The starting design is an antibody Fv, made of a heavy chain (HC) and a light chain (LC), that lies across a largely helical surface of a phycobilisome protein from Planktothrix.

Target sequence: MLTELQRLSIEADGRYATPEELEFLKSYLETFRYRISAYQKLQKYEPIILQKIQNKLIKTNPQIFMKGSIDFTSKWRLDTIRVLRYSAMVLLINDPDYLQERLLTWFATILQAFKVQDITEFTYQAMSDVLEDYLTPEEKNVFFPLIELNIAILCKKRTS

Starting design: VH: QVQLLESGGKLVKPGGSLRLSCAASGFTFSDYAMIWIRQAPGKGLEWISYINFNSIVIIYADSLMGRFTISRDNAKNSLYLQMNSLRTEDTAVYYCARGIGKANKSSYFYKALGHWGQGTLVTVSS VL: DIVMTQSPLSLPVTPGEPASISCRSSQSLIIYNGKSLLEWYLQKPGQSPQLLIYLASKRFSGVPDRFSGSGSGTDFTLKISRVEAEDAGVYYCMQSRQRTLTFGGGTKVEIK

Structure prediction before any mutation:
Amino acid sequence: MLTELQRLSIEADGRYATPEELEFLKSYLETFRYRISAYQKLQKYEPIILQKIQNKLIKTNPQIFMKGSIDFTSKWRLDTIRVLRYSAMVLLINDPDYLQERLLTWFATILQAFKVQDITEFTYQAMSDVLEDYLTPEEKNVFFPLIELNIAILCKKRTS
Amino acid sequence: QVQLLESGGKLVKPGGSLRLSCAASGFTFSDYAMIWIRQAPGKGLEWISYINFNSIVIIYADSLMGRFTISRDNAKNSLYLQMNSLRTEDTAVYYCARGIGKANKSSYFYKALGHWGQGTLVTVSS
Amino acid sequence: DIVMTQSPLSLPVTPGEPASISCRSSQSLIIYNGKSLLEWYLQKPGQSPQLLIYLASKRFSGVPDRFSGSGSGTDFTLKISRVEAEDAGVYYCMQSRQRTLTFGGGTKVEIK
């Protein structure tokens, strides 16, 4: 929304926008109630969603949050909450470019430095599975693309 | 019945451009991710590009070096591949493929190539 | 990129006999639920590829039960319990674990 509104204000200066240039607004209005409903569910169920993700990861690999004797569970929860809340805000305003430019590119550099891209990818894959029980099909249509974007950017392996 | 039909393959000189199309029918096109794959004559399969259901996520094979652009028009049930700066090594049969999972299912994140078109031949020769 | 290595390159098989094709990945294909993102495709002569197996062991819709996939992590096997004439073609494994997809080199199955 914000990025597209800014672009439109520049490109249509002194003229009427075309129907094609206005399509992003029509799409936003058509999905508006599902974005609000999804946002409210993510807020309401955040602790349960995080715990179910953690349980799925531990079930498959009980040592997944360990590097040597150091337990990264608390750091993982904080990082996952941060990305989830930021994604929920971007879901609400429908601005995936904002998510990519303001958070995901910067955070991907940090995750790459700590070499935790695999656990991050597993986290968002598990999140999509957990959310099957909480989101309607329409709510998933607007939120799952942001999960996919998180994976695509945050889990990019370093080129050697 | 899921059907994918590629078109636009022809003979092109090196340095030329070509646009491939993939017409989809028998399913809700806007629910699925789409993929391009190519096969050089007598060779194996090579993945080219991926586009998610609403074009927010686009991924290219590194070997393309920015020469190809994937796009889709969900209103026309069509997938496209714009190929620029063509080289002789781009000579191949080009396939479009559909992911196995709908965009509102967790299986969407599996990138198995459930349905393939019949392919269109691109020949790059002087 | 994950390198996919298939063996054998060519596999002549008598009709009615079993066949086994191996695929090895350079990295683990395991995801959060313990499944492996490994697919098997068949390309019959003159045809486009078709999906046989996904998630290493799950048969795609319409695939006969004589096809079975096994393995986890880095080592995978496609088995055909009794090969039929229509099974001739080139078999490819593919990893979908990364955002970049890579295929194995192929195994040509010939019916004798």

Numbering is sequential along each chain; binder residues are marked HC or LC, and unmarked residues belong to the target. Every structure and outcome here is computed rather than measured.

HC Tyr50, HC Asn52 and HC Tyr108 hydrogen-bond to Glu148, while CDR-H3 reaches across Ser128, Glu132 and Lys140. LC Tyr32 lies against Phe122, Gln125, Ala126 and Asp129, and LC Arg97 forms salt bridges with Asp118 and Glu121. This design is the first lead.

## Variant 1: HC 106 and LC 33

Changing HC Ser106 to Thr and LC Asn33 to Trp makes the predicted interface far less stable. The serine rested against Ser128 and Glu132, and the asparagine grazed Thr60. Added bulk at either site may be responsible, but no reliable pose emerges to show this.

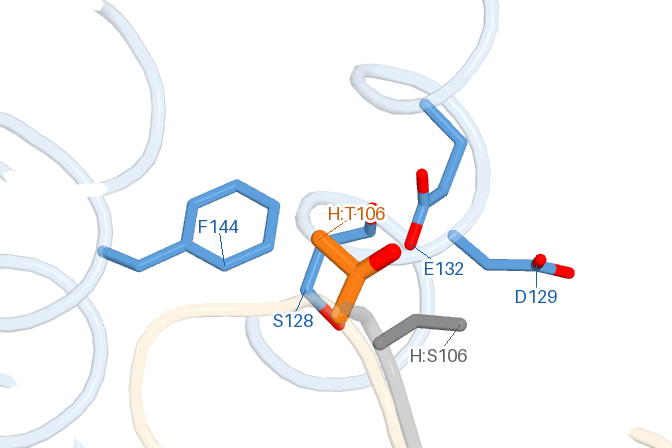
HC Ser106 to Thr, overlaid on the lead's pose near Ser128, Asp129 and Glu132, with the old side chain gray, the new orange and target residues blue. These views use one predicted model apiece and draw its polar contacts as dashes; the text counts only contacts that most of the models share.

## Variant 2: HC 109 and LC 31

With HC Phe109 to Pro and LC Ile31 to Lys, predicted affinity sinks far below the current lead's. The phenylalanine covered Ser128, Phe144, Ile147, Glu148 and Ile151, and the isoleucine met Gln125. The variant cannot be placed confidently; lost hydrophobic packing is a plausible cause.

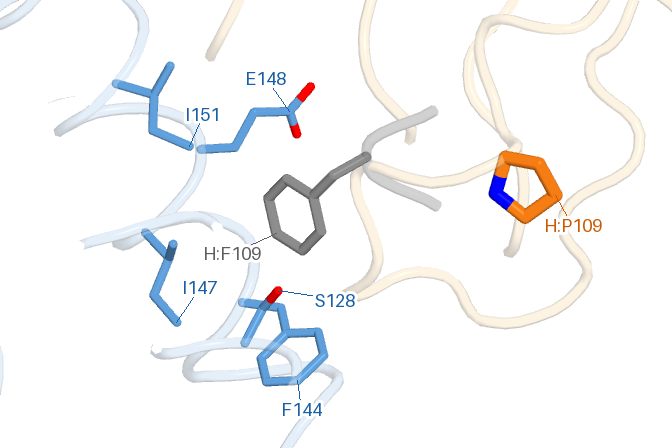
HC Phe109 to Pro, overlaid on the lead's pose near Phe144, Ile147 and Ile151.

## Variant 3: HC 102 and 106

For HC Lys102 to Ser with HC Ser106 to Pro, modelled binding gets much worse, and the pose is uncertain. The lysine had no consistent contact, but the serine's backbone hydrogen-bonded to Glu132. Proline lacks an amide hydrogen and might disrupt that bond.

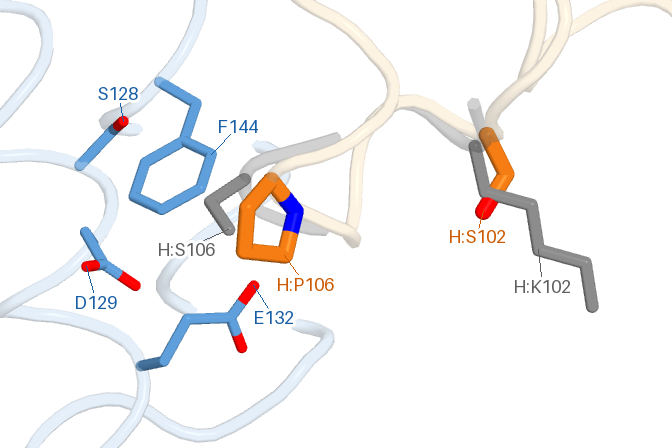
HC Ser106 to Pro and HC Lys102 to Ser, overlaid on the lead's pose near Ser128 and Glu132.

## Variant 4: HC 52

HC Asn52 to Asp greatly weakens predicted binding, leaving no dependable pose. Asparagine can donate a hydrogen bond to Glu148. Aspartate is similar in size but negatively charged, so it probably repels that carboxylate instead.

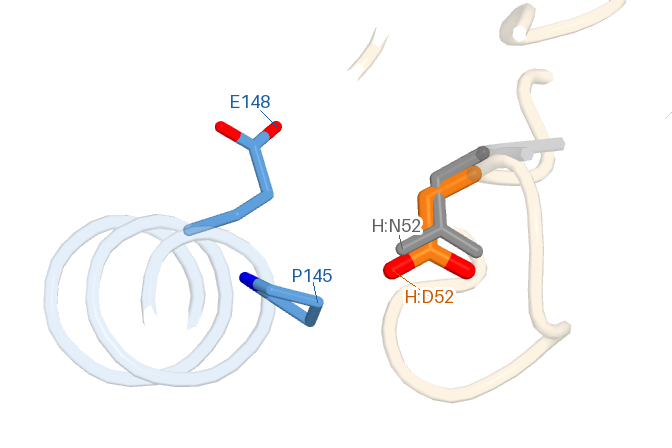
HC Asn52 to Asp beside Pro145 and Glu148.

## Variant 5: LC 30 and 33

Computed binding with LC Ile30 to Val and LC Asn33 to Phe trails the current lead by far. The original residues only brushed Phe122 and Thr60, respectively, and the variant has no convincing pose. Both variants with an aromatic at LC 33 fare badly, hinting at limited room, though neither isolates it.

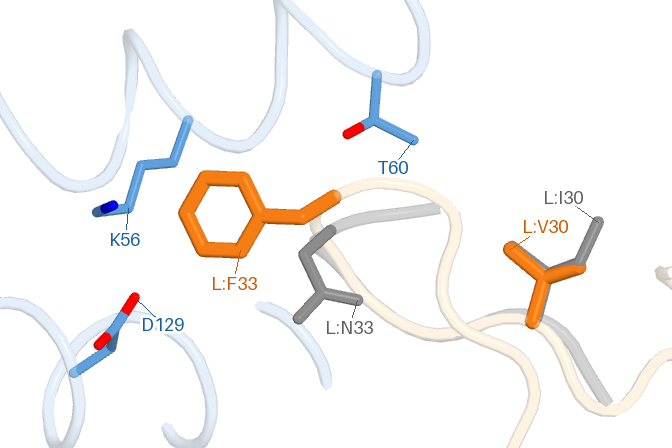
LC Asn33 to Phe and LC Ile30 to Val, overlaid on the lead's pose near Lys56, Thr60 and Asp129.

## Variant 6: HC 110

After HC Tyr110 to Arg, the predicted interface is more stable, and this variant becomes the current lead. Neither residue steadily touches the target. However, HC Ser106 gains packing and a hydrogen bond with Asp129, and LC Tyr32 reaches Lys56, suggesting an indirect effect on how the loops sit.

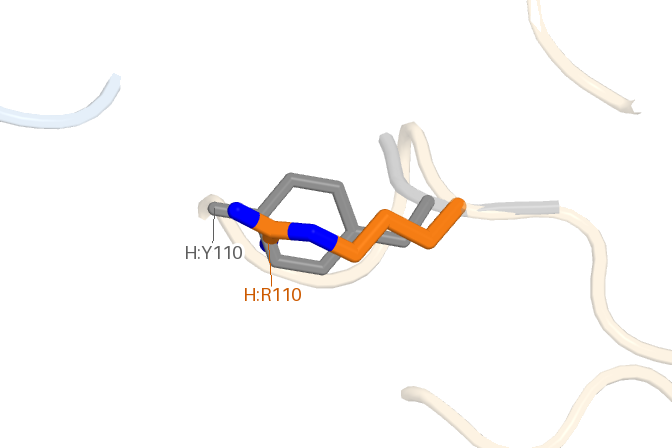
HC Tyr110 to Arg, with no target residue close enough to draw.

## Variant 7: HC 33 and LC 30

With HC Ala33 to Gly and LC Ile30 to Leu, predicted affinity rises above the current lead's, and both changes are kept. HC 33 makes no steady contact before or after, and LC 30 still only skims Phe122. HC Tyr108 newly packs against Asp129, but the contacts explain little of the gain.

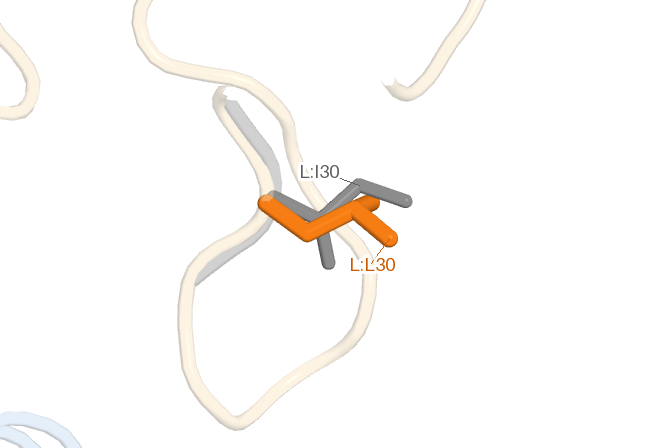
LC Ile30 to Leu, with no target residue within drawing distance.

## Variant 8: HC 54 and LC 99

For HC Asn54 to Val with LC Arg99 to Phe, modelled binding gets better, giving a new lead. Valine settles against Pro145, which asparagine only grazed in the preceding lead. Arginine hydrogen-bonded to the Ala152 backbone but lay beside the like-charged Lys156; phenylalanine instead covers Glu148, Ile151 and Ala152.

HC Lys111 also gains a salt bridge to Glu148, while HC Asn52 loses its packing there. Better nonpolar contact and relief of repulsion may both contribute.

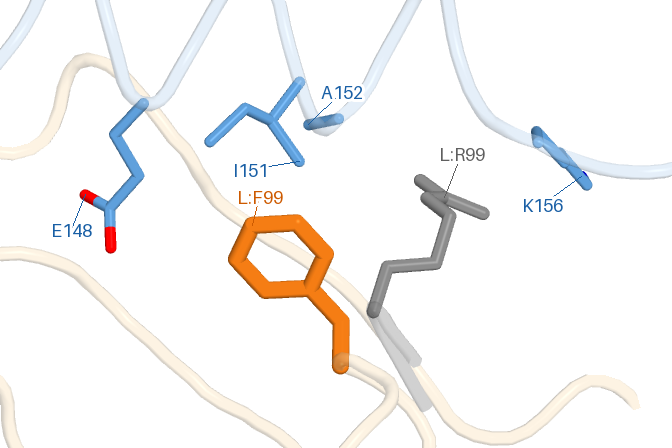
LC Arg99 to Phe among Glu148, Ile151, Ala152 and Lys156.

## Variant 9: HC 105 and LC 32

HC Lys105 to Asn with LC Tyr32 to Ser weakens predicted binding. HC 105 remains peripheral, while nearby HC Asn104 shifts from Asn141 toward Pro137. The tyrosine spanned Lys56, Leu57, Phe122, Gln125 and Ala126 and hydrogen-bonded to Asp129. Serine keeps only Ala126 and a backbone bond to Thr60, probably leaving the site underfilled.

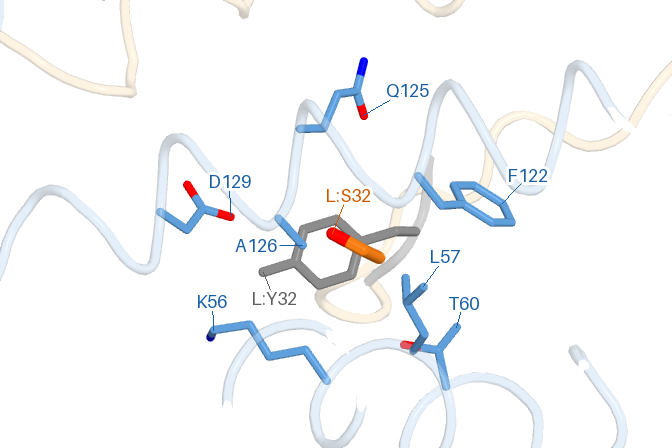
LC Tyr32 to Ser near Thr60, Phe122, Ala126 and Asp129.

## Variant 10: HC 53 and LC 32

Computed binding with HC Phe53 to Met and LC Tyr32 to Ile falls short of the current lead. Methionine preserves the packing against Asn141 and Pro145. Isoleucine contacts Thr60 and Phe122 but gives up the tyrosine's other partners, suggesting that hydrophobicity alone is insufficient here.

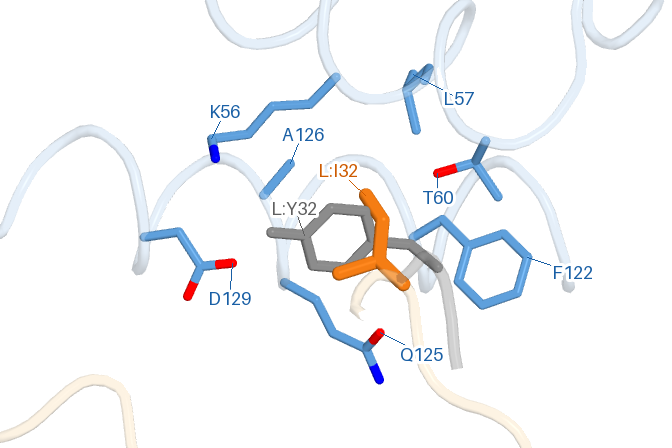
LC Tyr32 to Ile near Thr60, Phe122 and Asp129.

## Variant 11: HC 105

After HC Lys105 to Thr, the predicted interface is about as stable as before, and the lead stands. Both residues lightly touch Glu132 and Phe144, and threonine also brushes Lys140. Neighbouring contacts rearrange just as in variant 9, which points toward LC Tyr32 to Ser as the likelier cause of that earlier loss.

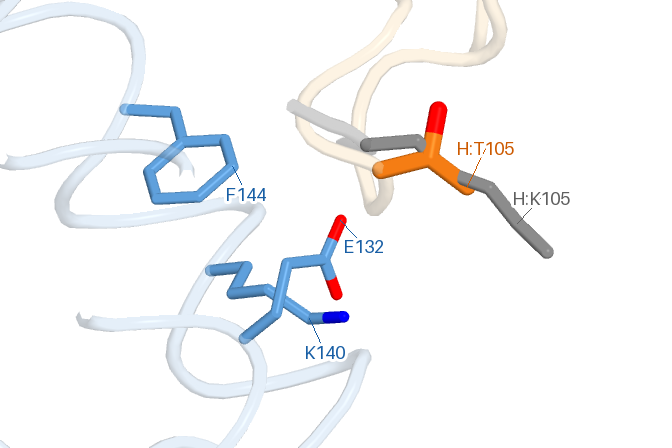
HC Lys105 to Thr near Glu132, Lys140 and Phe144.

## Variant 12: HC 104 and LC 99

With HC Asn104 to Tyr and LC Phe99 back to Arg, predicted affinity drops far below the current lead's. Tyrosine lies against Pro137 and Lys140 but loses the asparagine's hydrogen bonds to Lys140 and Asn141. Arginine abandons the phenylalanine's packing and returns beside Lys156. HC Ser106 also loses contacts, so the damage may be shared.

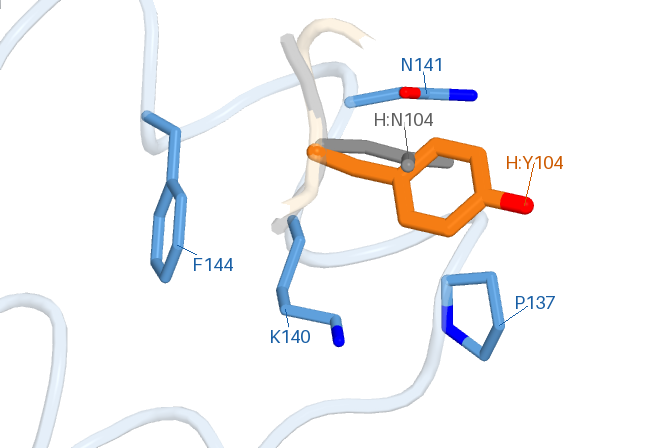
HC Asn104 to Tyr near Pro137, Lys140 and Asn141.

## Variant 13: HC 57 and 108

For HC Val57 to Tyr with HC Tyr108 to Thr, modelled binding gets worse. The larger residue at HC 57 trades Glu148 and Leu149 for Ala152. At HC 108, threonine scarcely reaches Asp129, whereas tyrosine hydrogen-bonded to it and packed against Gln125. Either size mismatch could matter.

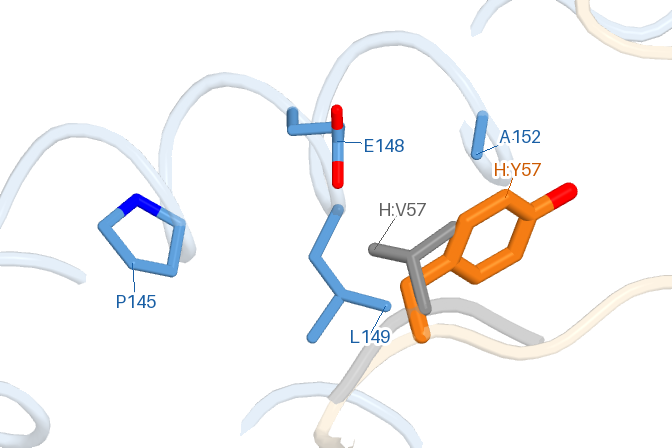
HC Val57 to Tyr near Glu148, Leu149 and Ala152.

## Variant 14: HC 104 and LC 32

HC Asn104 to His with LC Tyr32 to Phe weakens predicted binding. Histidine retains the hydrogen bonds to Lys140 and Asn141. Phenylalanine keeps much of the ring's packing but loses Lys56, Leu57 and the hydrogen bond to Asp129. HC Ser106 and HC Tyr108 also lose side-chain bonds to Asp129, suggesting that this polar network matters.

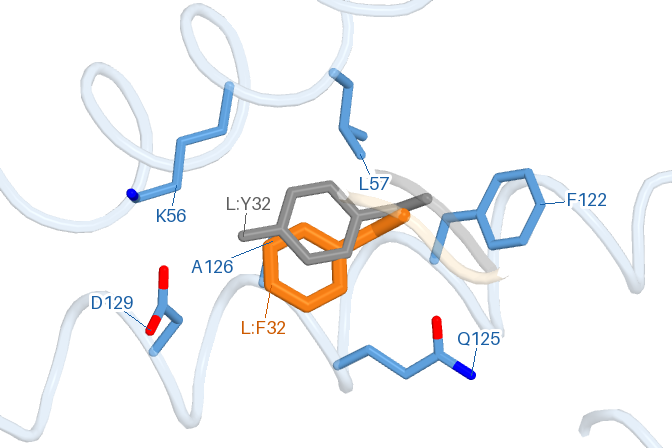
LC Tyr32 to Phe near Lys56, Leu57, Phe122 and Asp129.

## Variant 15: HC 111 and LC 32

Computed binding with HC Lys111 to Phe and LC Tyr32 to Val lags behind the current lead. The salt bridge to Glu148 gives way to a glancing contact, and valine retains only the backbone bond to Thr60. LC Phe99 also loses its packing, so no single loss can be blamed.

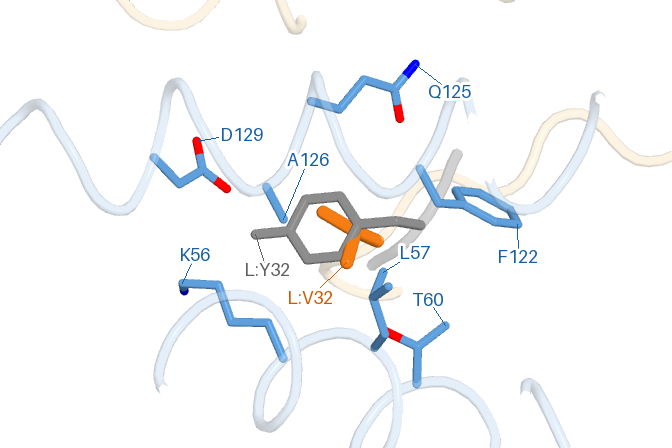
LC Tyr32 to Val near Thr60, Phe122 and Asp129.

## Variant 16: HC 52 and 105

After HC Asn52 to Arg and HC Lys105 to Glu, the predicted interface is far less stable. Arginine packs against Pro145 and replaces the hydrogen bond to Glu148 with a salt bridge, yet HC Ile56 loses Leu149 and HC Ser106 loses contacts with Asp129. The long arginine may displace its neighbours, or the glutamate, which grazes Glu132, may be repelled.

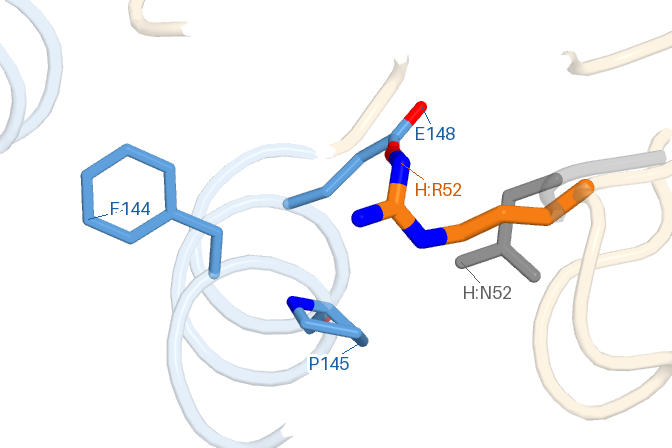
HC Asn52 to Arg beside Phe144, Pro145 and Glu148.

## The resulting design

Variant 8 is the overall best, with a confidently modelled interface and far better predicted binding than the start. It carries HC Ala33 to Gly, HC Asn54 to Val, HC Tyr110 to Arg, LC Ile30 to Leu and LC Arg99 to Phe.

Final design: VH: QVQLLESGGKLVKPGGSLRLSCAASGFTFSDYGMIWIRQAPGKGLEWISYINFVSIVIIYADSLMGRFTISRDNAKNSLYLQMNSLRTEDTAVYYCARGIGKANKSSYFRKALGHWGQGTLVTVSS VL: DIVMTQSPLSLPVTPGEPASISCRSSQSLLIYNGKSLLEWYLQKPGQSPQLLIYLASKRFSGVPDRFSGSGSGTDFTLKISRVEAEDAGVYYCMQSRQFTLTFGGGTKVEIK

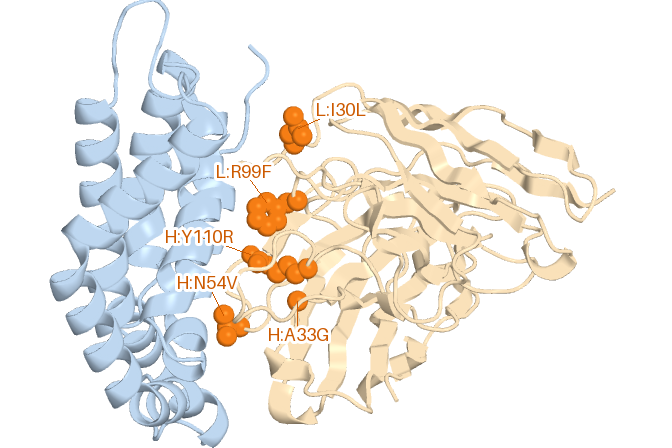
The final complex, with the target pale blue, the binder pale orange and side chains that differ from the start as orange spheres.

The predictions favor hydrogen-bond donors around two target carboxylates. Glu148 takes HC Tyr50, the compact, neutral HC Asn52 and the positive HC Lys111. Asp129 takes HC Ser106, HC Tyr108 and LC Tyr32, whose ring also spans Lys56, Phe122 and Ala126. At the edges, HC Asn104 bonds to Lys140 and Asn141, and LC Arg97 pairs with Glu121.

They also favor nonpolar cover for Pro145, Leu149, Ile151 and Ala152, supplied by HC Phe53, HC Val54, HC Ile56, HC Val57 and LC Phe99. Arginine at HC 110 appears to help indirectly, and HC 105 tolerates threonine.

The clearest thing to avoid is a negative charge at HC 52. With less certainty, because the changes came in pairs, the predictions disfavor replacing LC Tyr32 or HC Ser106, proline at HC 109, aromatics at LC 33, arginine at HC 52, and a positive charge at LC 99 beside Lys156.